An antibody Fv against a helix-turn-helix protein from Acidobacteriota

The surface covered by this antibody was mostly helical, with a few loop residues, and it mixed leucines and other nonpolar side chains with charges of both signs. It belonged to our target, a DNA binding HTH domain-containing protein from Acidobacteriota.

The target had this sequence: MKEQSLNGRMGALVDELVHRGLTLEQARREFERQFIVASLRSNDGNVGRSAKSLGIHRNTLRNKVANLGIETEDYAARRQRGVGQRRSRRASSASEA

The antibody began with these chains: VH: QVQLQESGPGLVKPSETLSLTCTVSGFSVSSYFLHWVRQAPGKGLEWLGVIEPNGNTYYNTPFTSRLTISVDTSKNQFSLKLSSVTAADTAVYYCARGGSSGFEHWGQGTLVTVSS VL: EIVLTQSPDFQSVTPKEKVTITCRASQSLLSGLHWYQQKPDQSPKLLIKHGSELLSGIPSRFSGSGSGTDFTLTINSLEAEDAATYYCQQTQQYPHTFGQGTKLEIK

This is the structural model for those sequences.
């Protein structure tokens, strides 16, 4: 049996969300949150690079991150303030400027 | 580092207004979702309300007529006012920062007793 | 309003035992279910976000599972310092709500 297309898998997911009684706004917010998180994860928490890859302005992403309650520090690479090492945060900070 | 600290009177008379301030450091009050949560002695946690970065407020249903949450960006503080208090409003009051990912940062809490 | 019902309300447990606490939501949740630990005279401490994501610094004996309306917090080998009250929370919609709490005591 062949794997479903992306569109087919999206449709199946949407059908399940509707059957579980999720509102359109709840589904929209969760999809947006996960899309932004995936971009932050790919960009080591760098808001500027993430905004570019999402196709939106950096200030727009910053507002969305705040409104969705996303902690961008959670997606920094090996940098774990208060638990780990800080040695390479310079690269991330420079790219944000 | 992110810190929150509640302050205000520990004793309030019935029918008066309970007023608390949360002073924060390590972030701007205008940029985050900020909450008040309370806990009556021996009871569970009760979410009171939130102020959002856009200035919108949302209050838990029992408090919609009595609760006001506001920010003072110049002092980096946000506050709670609860009017017409009774003994049922006796609780530890917490301020917290958080959103869709839960509340990771809490103040230490302050006990407010409503008594004559 | 989304009501969260925890079970049990209270549990007395022996150290090293596995502890399971459940949280049932009155409506389906996607990712907005979180777990807190609260010790006497302390603020709640976020342990697990989004059902199963363990916060940094939380011991690995804690885990979360579940989806939809049924969620579980598990402590695989209870330690004495785990005696506390545990709360689930939903942040999917306003008003945000907490479960009524589950108190764990050491036998």
């Amino acid at each position: 049996m062949k794997e479903q297309s992306l569109n087919g898998r999206m449709g199946a997911l949407v059908d399940e969300l509707v059957h579980r009684g999720l509102t359109l706004e709840q589904a929209r917010r969760e999809f947006e949150r996960q899309f932004i998180v995936a971009s932050l994860r790919s960009n080591d928490g760098n808001v500027g690079r993430s905004a570019k890859s999402l196709g939106i302005h950096r200030n727009t992403l910053r507002n969305k991150v705040a409104n969705l309650g996303i902690e961008t520090e959670d997606y920094a690479a090996r940098r774990q303030r208060g638990v780990g090492q800080r040695r390479s945060r310079r690269a991330s900070s420079a790219s944000e400027a | 580092q992110v810190q929150l600290q509640e302050s205000g009177p520990g004793l309030v008379k019935p029918s008066e207004t309970l007023s608390l301030t949360c002073t924060v450091s390590g972030f701007s009050v205008s940029s985050y979702f900020l909450h008040w949560v309370r806990q009556a002695p021996g009871k569970g946690l009760e979410w009171l309300g939130v102020i959002e970065p856009n200035g919108n407020t949302y209050y838990n249903t029992p408090f919609t007529s009595r609760l006001t949450i506001s920010v003072d960006t110049s002092k980096n503080q946000f506050s709670l006012k609860l009017s017409s208090v009774t003994a049922a409003d006796t609780a530890v009051y917490y301020c917290a920062r958080g959103g869709s990912s839960g509340f990771e940062h809490w103040g230490q809490g302050t006990l407010v007793t409503v008594s004559s | 309003e989304i009501v969260l019902t925890q079970s049990p309300d209270f549990q007395s447990v022996t150290p090293k035992e596995k502890v399971t606490i459940t949280c049932r939501a009155s409506q389906s949740l996607l990712s907005g279910l979180h777990w807190y630990q609260q010790k006497p005279d302390q603020s709640p401490k976020l342990l697990i976000k989004h059902g199963s994501e363990l916060l940094s610094g939380i011991p690995s004996r804690f885990s979360g599972s579940g989806s939809g309306t049924d969620f579980t917090l598990t402590i695989n080998s209870l330690e004495a310092e785990d005696a506390a009250t545990y709360y689930c929370q939903q942040t999917q919609q306003y008003p945000h709500t907490f479960g009524q709490g589950t108190k764990l005591e050491i036998k």

Every structure and binding effect described here was predicted, and nothing was measured. Antibody residues carry the label VH or VL, and all others belong to the target. Numbering runs sequentially along each chain, not by an antibody scheme. A script chose the changes, making each design from the best one so far, which I'll call the reference.

We began with VH N54→D and VL H96→P, and the design was inferior by the score. Neither original residue, in CDR-H2 and CDR-L3 respectively, had a steady contact with the target, and the changed antibody could not be placed with confidence. The contacts therefore offered no explanation.

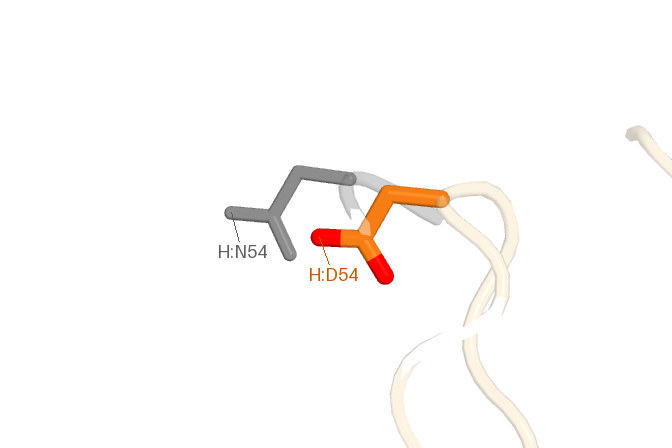
VH N54→D is shown with the old side chain gray and the new one orange, and with no target residue, blue in other close-ups, near enough to draw. Only one of the repeated predictions is pictured each time, with dashes for its possible hydrogen bonds; only those that persist from model to model count as bonds in the text.

VL H50→D with VL Q93→N was far inferior by the score. In the reference, VL H50 of CDR-L2 lay against target R33 and hydrogen-bonded to it, while VL Q93 of CDR-L3 hydrogen-bonded to Q26. You might expect aspartate to suit an arginine, but no reliable binding arrangement emerged. Perhaps the shorter side chains could not reach their partners.

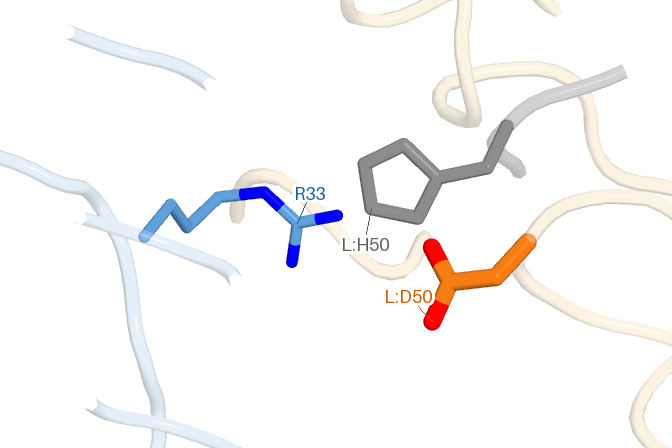
VL H50→D is shown beside target R33.

Next came VL L30→N and VL S56→F, which proved far inferior by the score. VL L30 in CDR-L1 had rested against L22 and E30, whereas VL S56 in CDR-L2 had no lasting contact. The new complex was too uncertain to interpret. Putting a polar amide beside a target leucine was a plausible cost, though the changes were not separated.

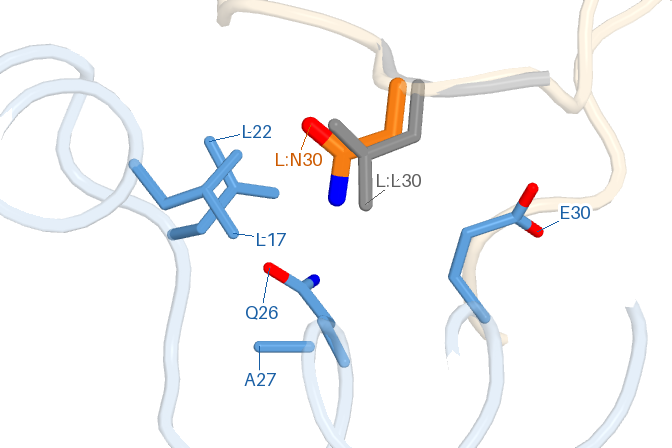
VL L30→N is overlaid on the earlier pose, among target L17, L22, Q26, A27 and E30.

In CDR-H3, VH R97→S and VH S100→G gave a design far inferior by the score. VH R97 had formed a salt bridge with E71, and VH S100 had hydrogen-bonded to the backbone of L68 through both its backbone and its side chain. No trustworthy pose remained. The lost charge, the lost hydroxyl and the flexibility of glycine could each have mattered.

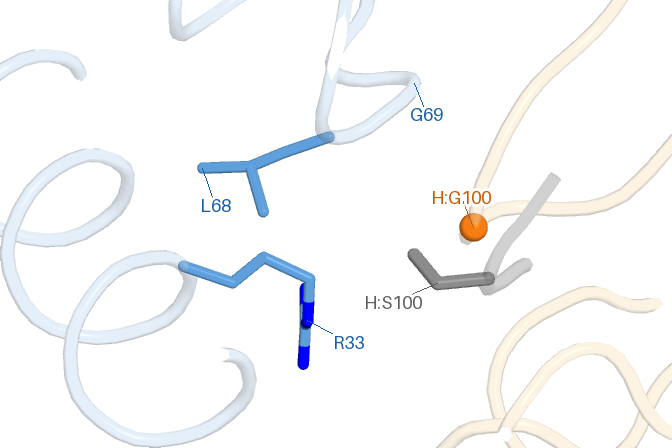
VH S100→G appears with target R33, L68 and G69.

VH R97→Q, made alone, was also far inferior by the score. Glutamine kept a long polar side chain but lacked the positive charge that had paired with E71, and again the antibody found no convincing placement. This single change suggested that the salt bridge to the target's loop was an anchor.

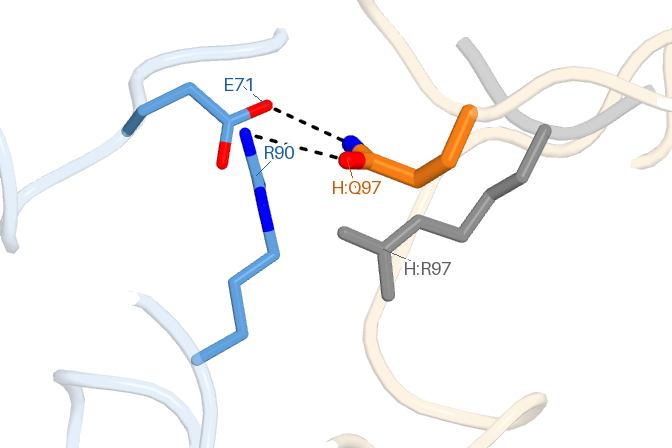
VH R97→Q appears with target E71 and R90.

Still working from the starting antibody, we came to VH E104→R with VL S28→W, a design far superior by the score. VH E104 in CDR-H3 had held a negative charge close to D74, and arginine turned that likely repulsion into a salt bridge. In CDR-L1, VL S28 had leaned only on R20, while the broad tryptophan ring covered L17, R20 and L22. VL E53 also gained a salt bridge with R41. Either change could have supplied the gain, and both entered the new reference.

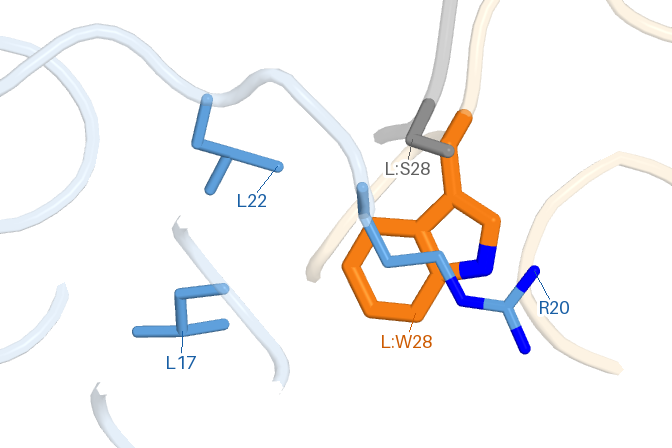
VL S28→W is drawn against target L17, R20 and L22.

Adding VH P53→I and VH S100→D made the design superior by the score. The proline in CDR-H2 had only grazed N67, whereas isoleucine settled against A66, a suitably nonpolar partner. VH D100 gave up the serine's hydrogen bonds to L68 but still lay against that residue and formed a salt bridge with R29. Meanwhile VH F33 lost its contact with A66. The pair was carried forward together.

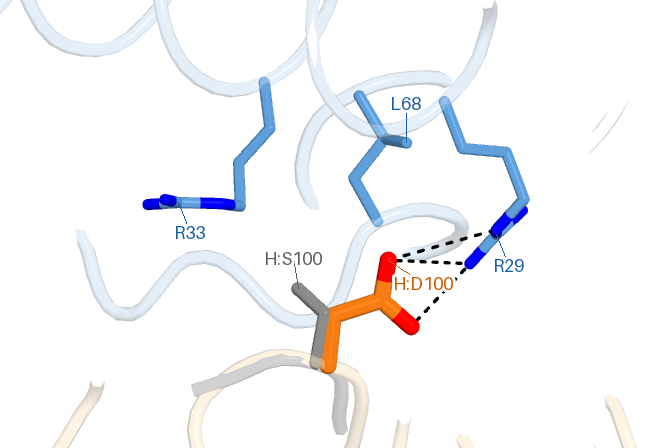
VH S100→D is drawn with target R29, R33 and L68.

VH F33→G with VL W28→S was inferior by the score. Glycine in CDR-H1 lost the phenylalanine's contact with N67, and serine merely brushed R20 where tryptophan had spanned L17, R20 and L22. A hydrogen bond gained between VL S31 and target R33 apparently did not make up for removing the aromatic side chains.

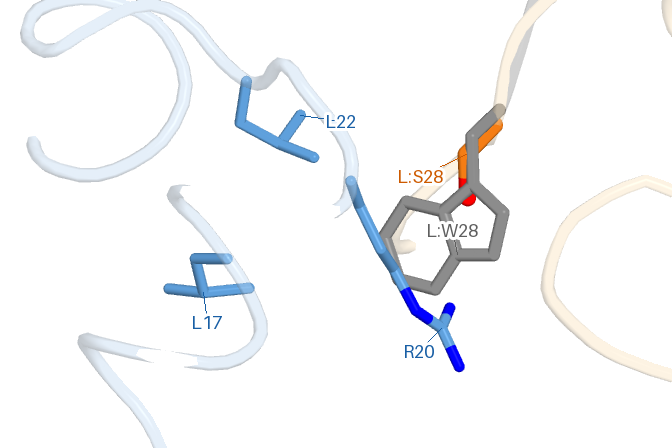
VL W28→S is shown with target L17, R20 and L22.

The single change VH Y32→R was superior by the score. Tyrosine at this CDR-H1 position had no consistent partner, but arginine lay along A66 and hydrogen-bonded to the backbone of I70. Its long reach and its ability to donate to a backbone carbonyl probably explained the gain. That came despite the loss of contact between VH D100 and L68, and of the hydrogen bond from VL Q93 to Q26. This design became the reference.

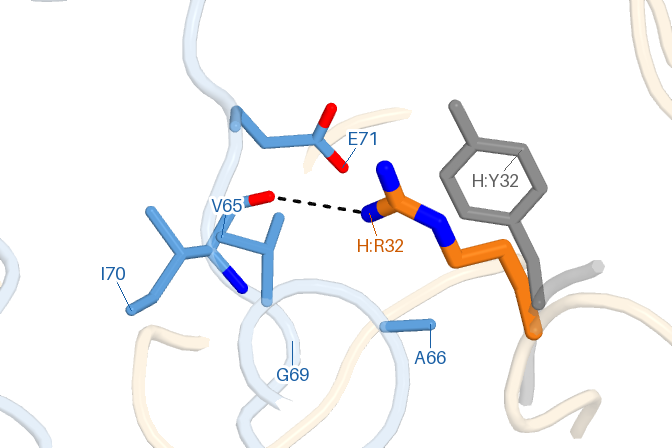
VH Y32→R is seen among target V65, A66, G69, I70 and E71.

Two reversions, VH I53→P and VL W28→S, left the design far inferior by the score. The isoleucine's contact with A66 gave way to a glancing approach to N67, and the serine hardly reached R20. VH H105 picked up a hydrogen bond to E73, but losing nonpolar contact on both chains seemed to count for more.

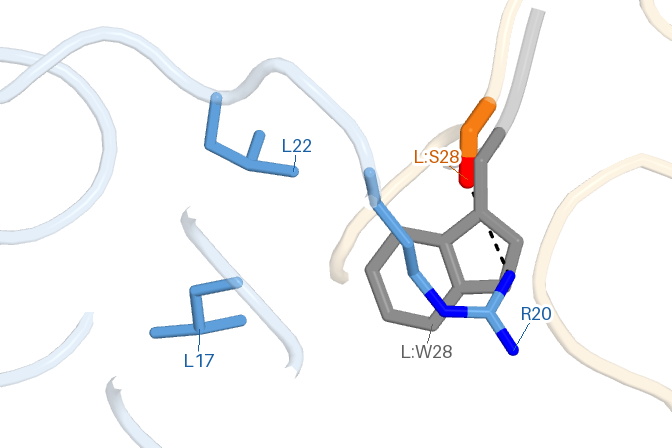
VL W28→S appears beside target L17, R20 and L22.

Pairing VH R32→Y with VH I53→P produced a design inferior by the score. Tyrosine still rested on A66 but lacked the hydrogen bond to the I70 backbone, and proline made no stable contact in place of the isoleucine's with A66. The drop was smaller than in the previous design, hinting that VL W28 mattered more than VH R32.

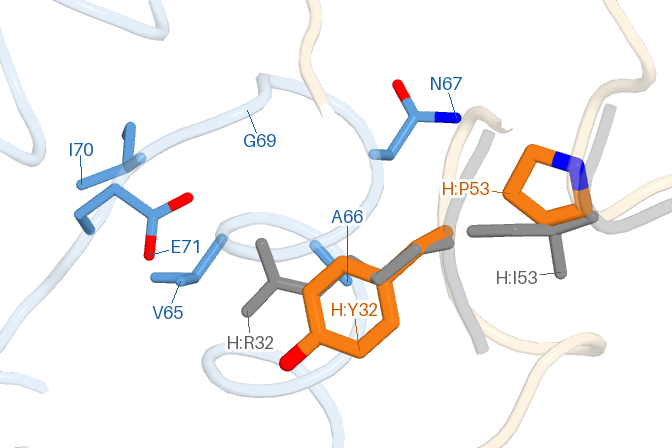
VH R32→Y and VH I53→P are shown with target V65, A66, N67, G69, I70 and E71.

With VH R32→Y and VL W28→S, the design was far inferior by the score. Tyrosine lost the hold on A66 and I70, serine only skimmed R20 and L22, and the antibody shifted on the target. VH D100 met L68, VH S101 hydrogen-bonded to the G69 backbone and VL S31 to R33, while VL E53 lost its salt bridge with R41. The two replaced side chains may together have held the antibody's orientation.

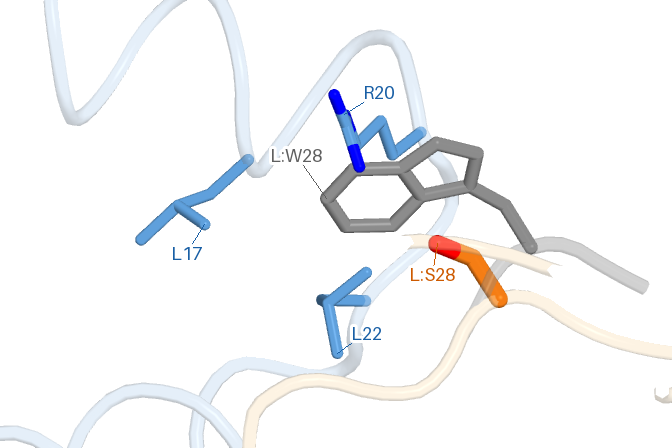
Target L17, R20 and L22 are drawn around VL W28→S.

VH Y58→R came out about level by the score. Neither tyrosine nor arginine at this CDR-H2 position engaged the target steadily, so the added charge presumably had nothing to act on. The reference kept its tyrosine.

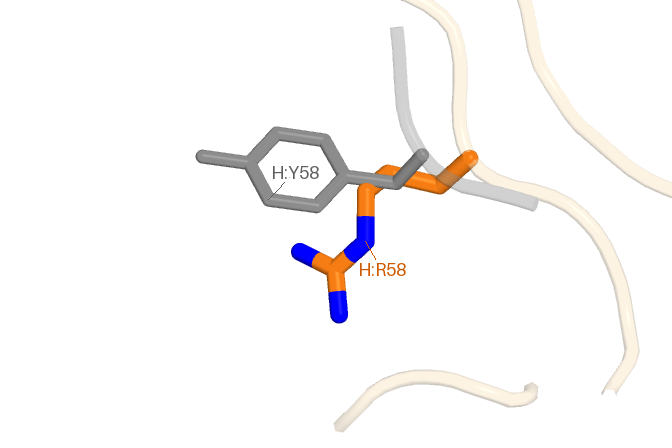
VH Y58→R is shown with no target residue close enough to draw.

VH R104→Y also left the score essentially unchanged. In this reference, arginine lay against E71 and formed salt bridges with E73 and D74. Tyrosine lay against E71 and D74 and hydrogen-bonded to D74. A positive charge thus seemed optional here, and what set both apart from the original glutamate may have been donating a hydrogen bond without repelling the acids. The arginine stayed.

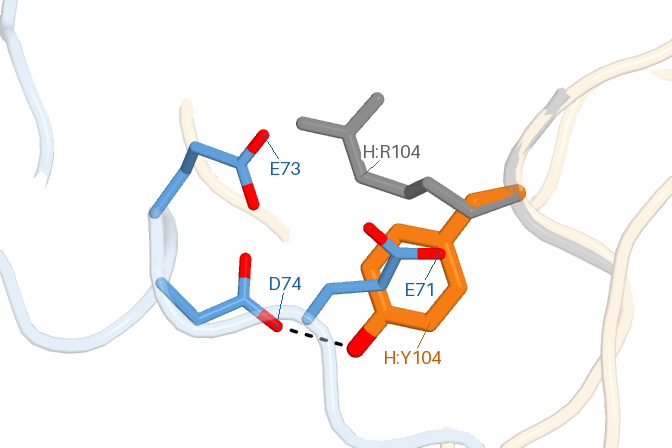
VH R104→Y is seen with target E71, E73 and D74.

VH R32→Y combined with VH D100→Y was inferior by the score. VH Y100 traded the salt bridge with R29 for contact along R29, E30 and R33 and a hydrogen bond to E30. Elsewhere, VH S101 bonded to the L68 backbone, and VL S31 and VL E53 engaged R33. But VH Y32 lost the arginine's contacts with A66 and I70, which could have accounted for the decline, so the worth of VH Y100 remained open.

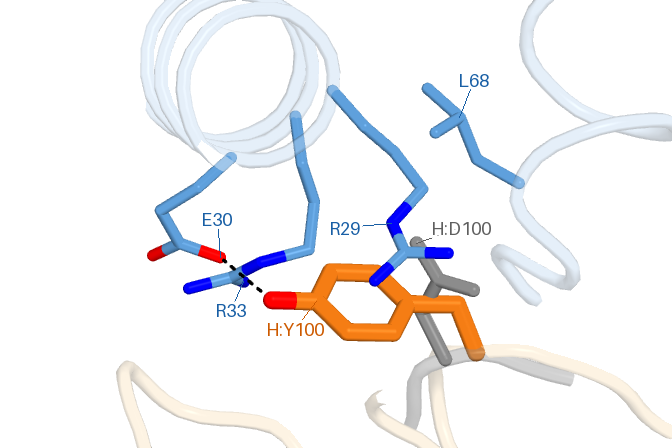
VH D100→Y is drawn with target R29, E30, R33 and L68.

The design carrying VH I53→P and VL L30→N was far inferior by the score. Proline again surrendered A66. VL L30 had nestled against L17, L22 and E30, and asparagine kept only L22, although VH H105 gained a hydrogen bond to E73. Both designs containing VL N30 fell sharply, which suggested a need for a nonpolar side chain there, though neither tested it alone.

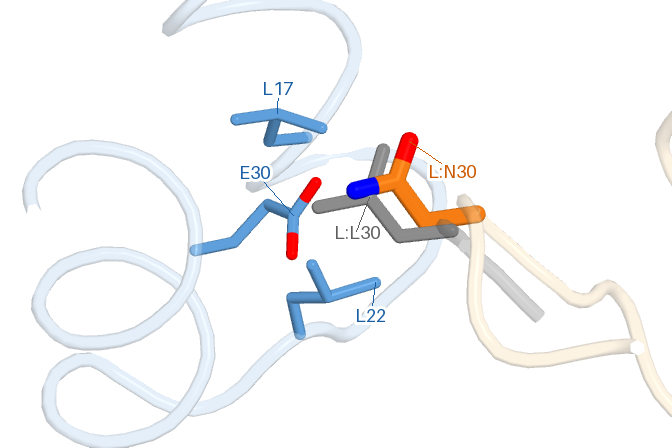
VL L30→N appears with target L17, L22 and E30.

VH S101→D together with VL S31→I was far inferior by the score. VH S101 in CDR-H3 had scarcely met R33 and G69. Aspartate formed a salt bridge with R33, lay against I70 and hydrogen-bonded to Y75, but it also came close to the negative D74. In CDR-L1, isoleucine touched E30 without the serine's hydrogen bond. VH D100 and VH H105 gained bonds to L68 and E73 respectively. Charge repulsion, a nonpolar group against a carboxylate, or both may have outweighed all those additions.

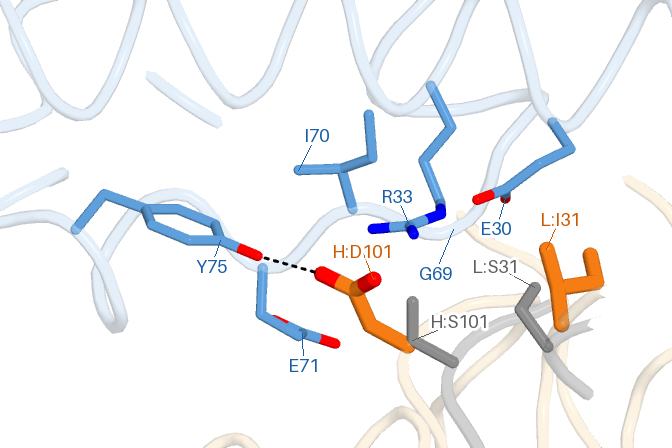
VH S101→D and VL S31→I are shown with target E30, R33, G69, I70, E71 and Y75.

The best design overall was therefore the reference established by VH Y32→R, which also carried VH P53→I, VH S100→D, VH E104→R and VL S28→W. It was far superior to the starting antibody by the score, and its interface was predicted with confidence.

Its chains read as follows: VH: QVQLQESGPGLVKPSETLSLTCTVSGFSVSSRFLHWVRQAPGKGLEWLGVIEINGNTYYNTPFTSRLTISVDTSKNQFSLKLSSVTAADTAVYYCARGGDSGFRHWGQGTLVTVSS VL: EIVLTQSPDFQSVTPKEKVTITCRASQWLLSGLHWYQQKPDQSPKLLIKHGSELLSGIPSRFSGSGSGTDFTLTINSLEAEDAATYYCQQTQQYPHTFGQGTKLEIK

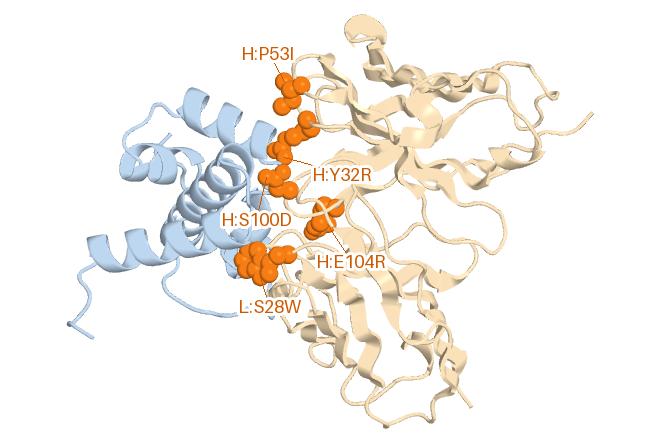
The whole final complex is shown with the target pale blue, the antibody pale orange and the side chains that differ from the start as orange spheres.

So what did this target want from a binder? Over the patch formed by L17, R20 and L22, the predictions favored substantial nonpolar side chains, supplied by VL W28 and VL L30, though that evidence came from paired changes. Around A66 and I70, they favored VH R32, a long hydrogen bond donor able to reach the backbone, probably helped by the nonpolar VH I53. Along the acidic stretch of E71, E73 and D74, they favored keeping the positive charge of VH R97, while arginine and tyrosine served about equally at VH position 104.

Polar partners completed the modelled interface, although none was tested alone. VH D100 paired with R29, VL E53 with R41, and VL K49 with D74 and Y75. VL S31 hydrogen-bonded to E30 and VL H50 to R33, while VL Q92 rested on Q26.

The predictions went against designs that neutralized VH R97, put small or polar residues on the leucine patch, or placed an acid beside D74. Extra contacts alone were no guarantee of better predicted binding. The favored design covered the nonpolar surface and gave its charged side chains compatible neighbors.